Biochemist: A tryptophan on one of the target's helices stands out at this site, beside a few strands and loops. The target is a putative pre-16S rRNA nuclease from a Xanthomonadales bacterium, or possibly one domain of it: MLNLTFIGIDFGLANTGVAVGQTITSTASALKTIHNQGKFNWEELDKIIQQWQPNAIVIGNPLTESGEEQETTRQVANFAKKVTSRYQLPVHLVDERFSSMLAQKEFAEARKSGNAKRKHAENLDSHAAKIILQRWLDSL

The first template is a 76-residue minibinder: SREVERMKKLLEEIVDSDSSPEERSRKLEEQVPAVKRLSRAEREAVIEAVAKLIKKKPARSPDRQQALDKFLAAIQ

Structural biologist: That is the target's Trp52, and the binder approaches the site with its third and fourth helices. Every structure and binding effect we discuss is inferred by computation, not observed.

Biochemist: The binder's terminal Gln76 rests against the target's Asn3 and hydrogen-bonds to it. Would you label Q76N a gain, a loss or neutral?

Structural biologist: A predicted gain, so it becomes the template. Asn76 keeps the contact, but bonds to the backbone of Asn3. The shorter amide may be better placed to reach the main chain.

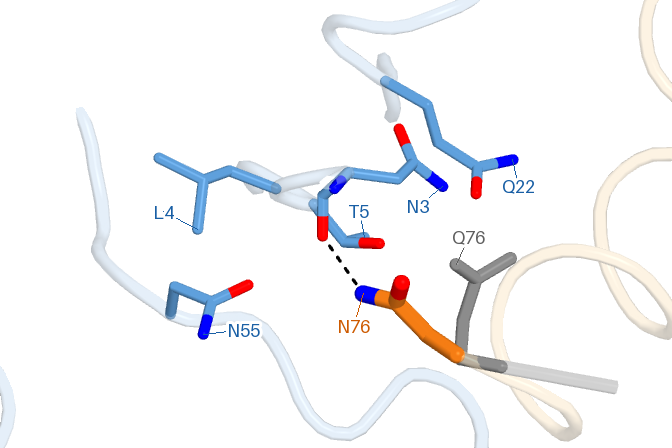
Q76N near the target's Asn3 and Gln22, with the old side chain gray, the new one orange and target residues blue. Throughout, dashed lines are the polar contacts of just the one model drawn; the description keeps to bonds found in a majority of the models.

Biochemist: Gln66, on the binder's fourth helix, only grazes the target's Leu31 and Trp52. Would I regret ordering Q66H?

Structural biologist: Probably; predicted binding is far worse, and no reliable pose emerges. Perhaps a rigid, polar ring fits poorly beside those hydrophobic residues.

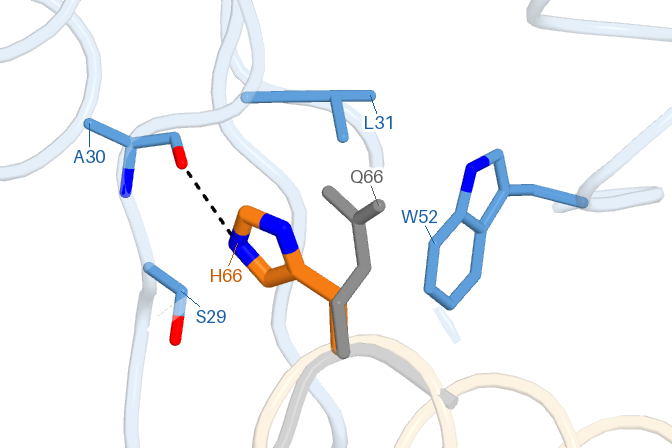
Q66H with the target's Leu31 and Trp52.

Biochemist: Does Q66L, replacing that same loosely touching glutamine, weaken or strengthen binding?

Structural biologist: It strengthens it in the model, and joins the template. Leu66 settles against the target's Leu31, likely burying nonpolar surface that glutamine and histidine cover poorly.

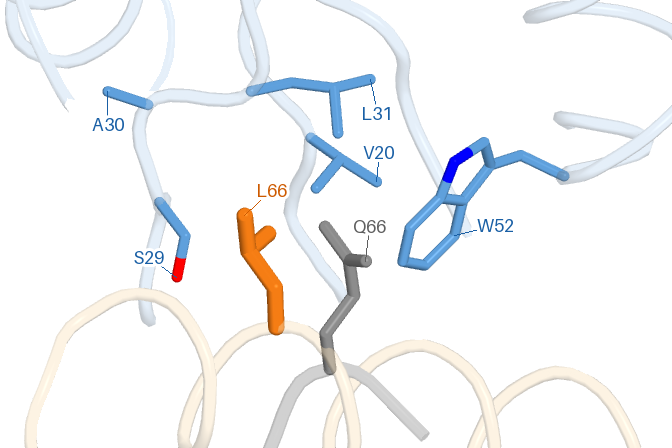
Q66L with the target's Val20, Leu31 and Trp52.

Biochemist: Ile47, on the binder's third helix, just brushes the target's Ile24. Could you tell me whether I47W makes a weaker binder?

Structural biologist: Yes, a far weaker one by prediction. Trp47 does lie against Ile24, so more contact is not enough. The bulky ring might disturb the binder's own packing.

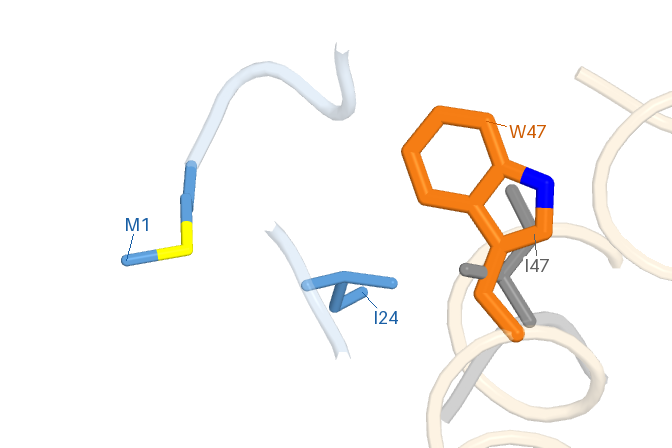
I47W with the target's Met1 and Ile24.

Biochemist: Pro58, in a binder loop, has no lasting contact with the target. If P58L were the only difference from the template, would binding stay the same?

Structural biologist: No, it is expected to decrease. Leu58 makes no lasting contact either, although the binder's Gln65 gains a hydrogen bond to the target's Ser29. Proline may help shape the loop.

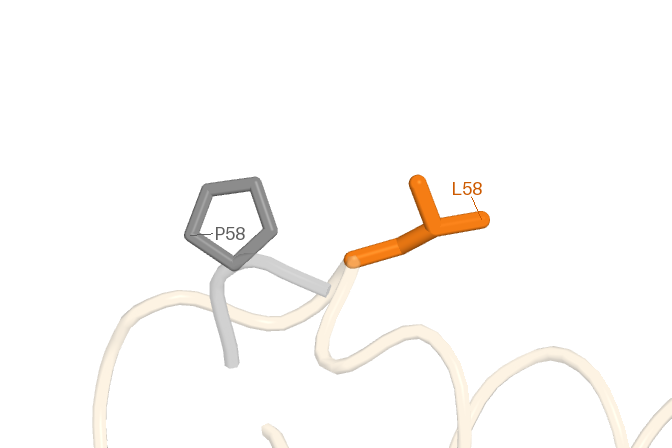
P58L, with the old binder laid onto the new pose and no target residue close enough to draw.

Biochemist: Leu72, on the binder's fourth helix, sits against the target's Gln22. Is L72F a gain, a loss or neutral?

Structural biologist: A large predicted loss, with no trustworthy placement of the binder. The space may be closely fitted to leucine's shape.

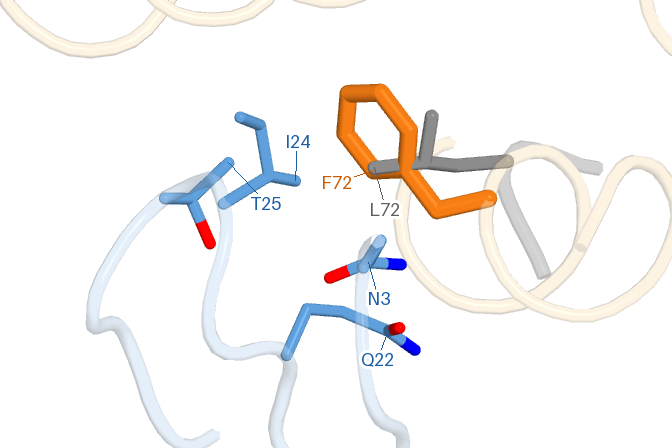
L72F with the target's Gln22, Ile24 and Thr25.

Biochemist: Pro62, early in that helix, has no persistent target contact. Is P62S an order I'd regret?

Structural biologist: Probably, as modelled binding drops. Ser62 finds no steady partner either, so contacts don't explain it.

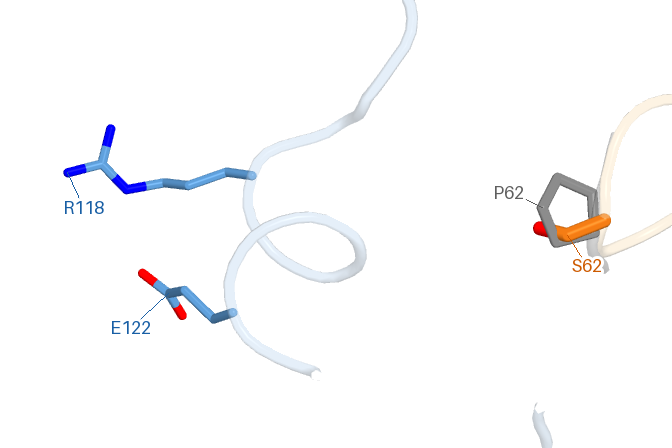
P62S with the target's Arg118 and Glu122.

Biochemist: The binder's Lys70, also on the fourth helix, lies against the target's Gln51 and Trp52. Does K70W strengthen or weaken binding?

Structural biologist: It is predicted to strengthen it, and is carried forward. Trp70 keeps both contacts and adds a hydrogen bond to the backbone of Gln51, though the binder's Ala73 loses its packing on Trp52. The indole probably helps by combining a broad face with a hydrogen-bond donor.

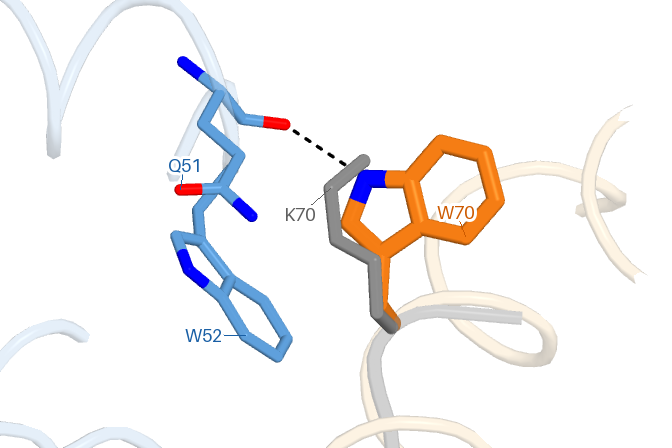
K70W with the target's Gln51 and Trp52.

Biochemist: Back to the binder's Pro62, with no regular partner on the target. I wonder whether P62A gives a weaker binder.

Structural biologist: Yes, much weaker in the prediction, again without steady contact. Since serine and alanine both fall short, proline's constrained backbone may set the start of the helix.

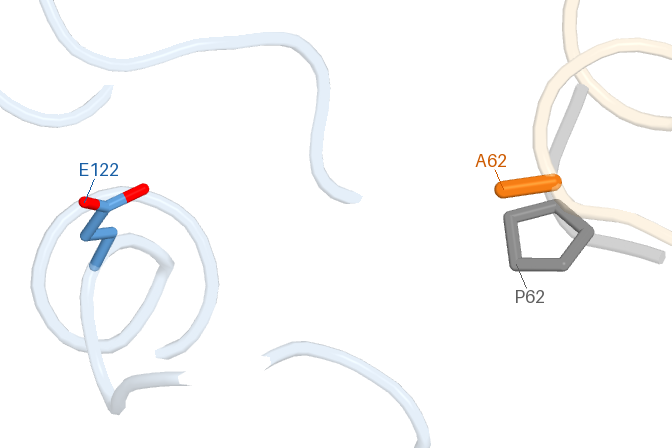
P62A with the target's Glu122.

Biochemist: The template's Leu66 now touches both Leu31 and Trp52 of the target. With L66V as the only difference, would binding hold?

Structural biologist: No, computed binding falls. Val66 touches the same pair, but is shorter and less suited to a helix. This spot seems to favor leucine's reach as well as its hydrophobicity.

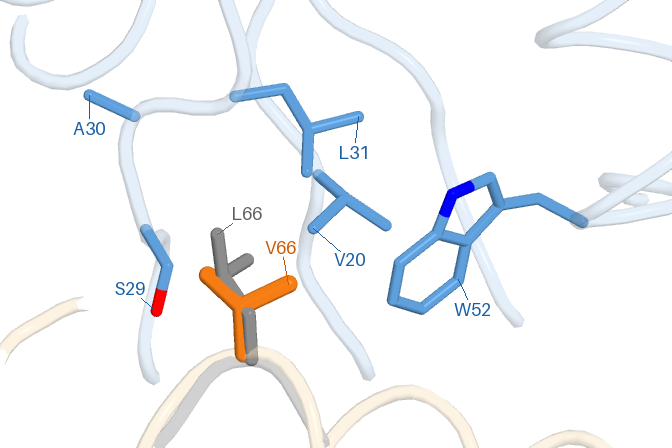
L66V with the target's Val20, Leu31 and Trp52.

Biochemist: Glu44, on the binder's third helix, hardly reaches the target's Met1. How would you label E44K?

Structural biologist: Neutral, as predicted binding is about the same, and the template keeps glutamate. Lys44 leans on Met1, but this peripheral contact apparently adds little, despite the charge reversal.

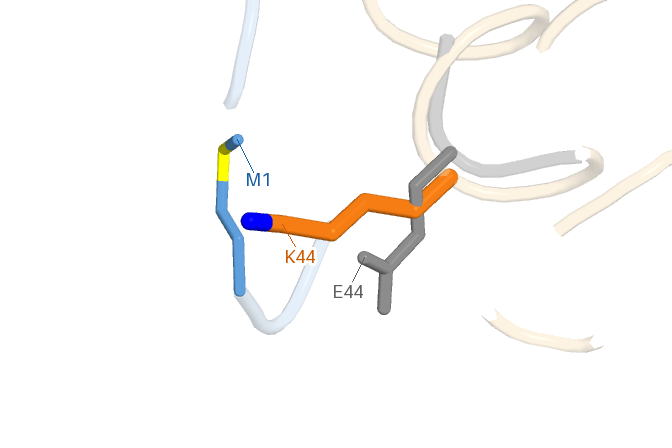
E44K with the target's Met1.

Biochemist: Ile54, on the same binder helix, rests on the target's Thr25. Would I be sorry to order I54R?

Structural biologist: Probably; binding is expected to worsen. Arg54 still touches Thr25 and adds a hydrogen bond to the target's Ser29. That may not repay the cost of replacing a compact hydrophobic group with a flexible, charged one.

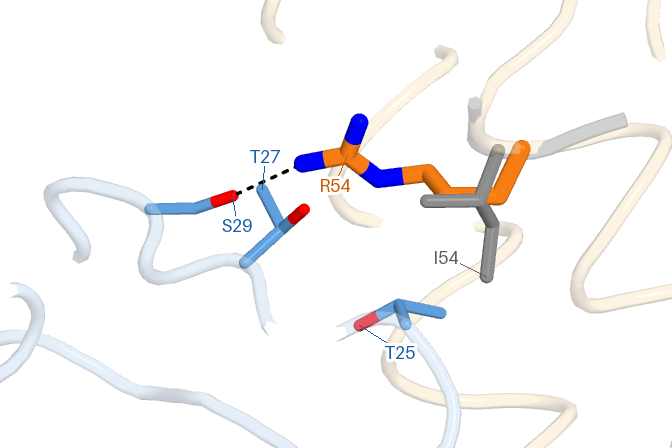
I54R with the target's Thr25, Thr27 and Ser29.

Biochemist: In this template, Leu72 contacts the target's Gln22 and Ile24. Which way does L72V move binding?

Structural biologist: It weakens it sharply in the model, leaving the pose uncertain. Valine may be too short for a space where phenylalanine seems too bulky.

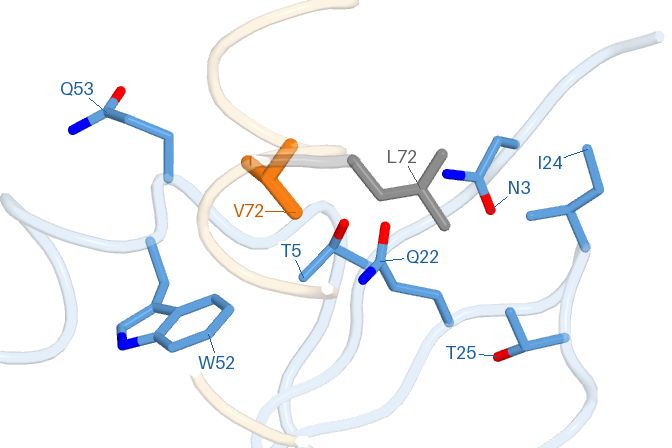
L72V laid onto the earlier design's pose, with the target's Gln22, Ile24 and Trp52.

Biochemist: Might L72M, replacing the same leucine against the target's Gln22 and Ile24, make a weaker binder?

Structural biologist: Yes, this candidate is predicted to be far weaker, also without a dependable pose. Methionine is close to leucine in size, which suggests that the branched shape matters too.

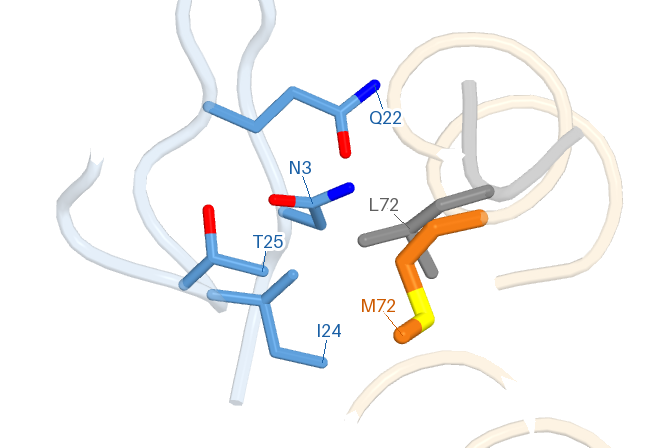
L72M with the target's Gln22, Ile24 and Thr25.

Biochemist: Lys55, on the binder's third helix, lies along the target's Thr25. If K55D were the sole substitution, would binding be unchanged?

Structural biologist: No, predicted binding falls steeply, and the binder has no convincing placement. Aspartate shortens the side chain, reverses its charge and favors helices less; any of these could be responsible.

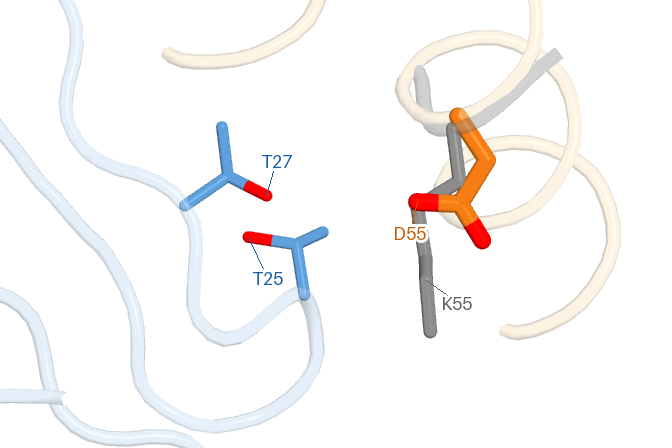
K55D laid onto the earlier design's pose, with the target's Thr25 and Thr27.

Biochemist: The binder's Asp69, on the fourth helix, touches the target's Trp52 and hydrogen-bonds to Ser29, while its backbone bonds to Gln22. Is D69S a gain, a loss or neutral?

Structural biologist: About neutral by prediction, so the template stands. Ser69 retains the backbone bond and the Trp52 contact. The bond to Ser29 goes, as does one from the backbone of the binder's Ala73 to Gln22, so neither appears essential.

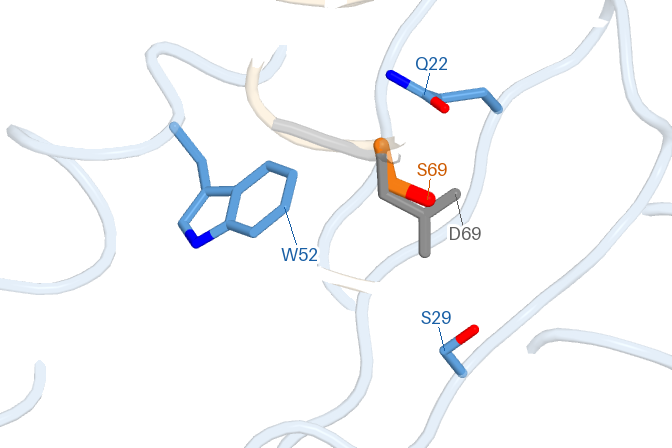
D69S with the target's Gln22, Ser29 and Trp52.

Biochemist: Which design comes out best overall?

Structural biologist: The one carrying Q76N, Q66L and K70W. It is predicted to bind far better than the starting design, with a confidently modelled interface: SREVERMKKLLEEIVDSDSSPEERSRKLEEQVPAVKRLSRAEREAVIEAVAKLIKKKPARSPDRQLALDWFLAAIN

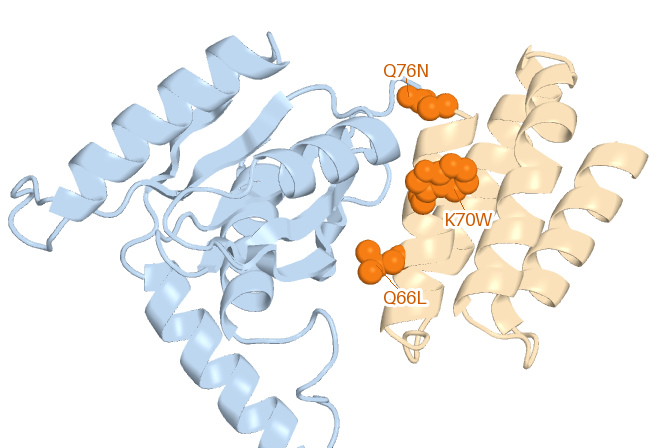
The final complex, with the target pale blue, the binder pale orange and side chains that differ from the start as orange spheres.

Biochemist: So what does this target want from a binder?

Structural biologist: The predictions favor a fourth helix with closely fitted hydrophobic side chains: Leu66 against the target's Leu31 and Trp52, Leu72 against its Gln22 and Ile24, and Trp70 against its Gln51 and Trp52. Hydrogen bonds to the target's backbone, from Trp70 and the short amide of Asn76, accompany two of the gains. On the binder's third helix, Ala51 meets the target's Ile24, while hydrophobic Ile54 and long Lys55 cover its Thr25. Binder position 44 accepts either charge tried, and 69 accepts aspartate or serine.

The predictions argue against phenylalanine, valine or methionine at binder position 72, histidine or valine at 66, tryptophan at 47, arginine at 54 and aspartate at 55. They also favor keeping the binder's Pro58 and Pro62, even though neither holds a steady contact with the target.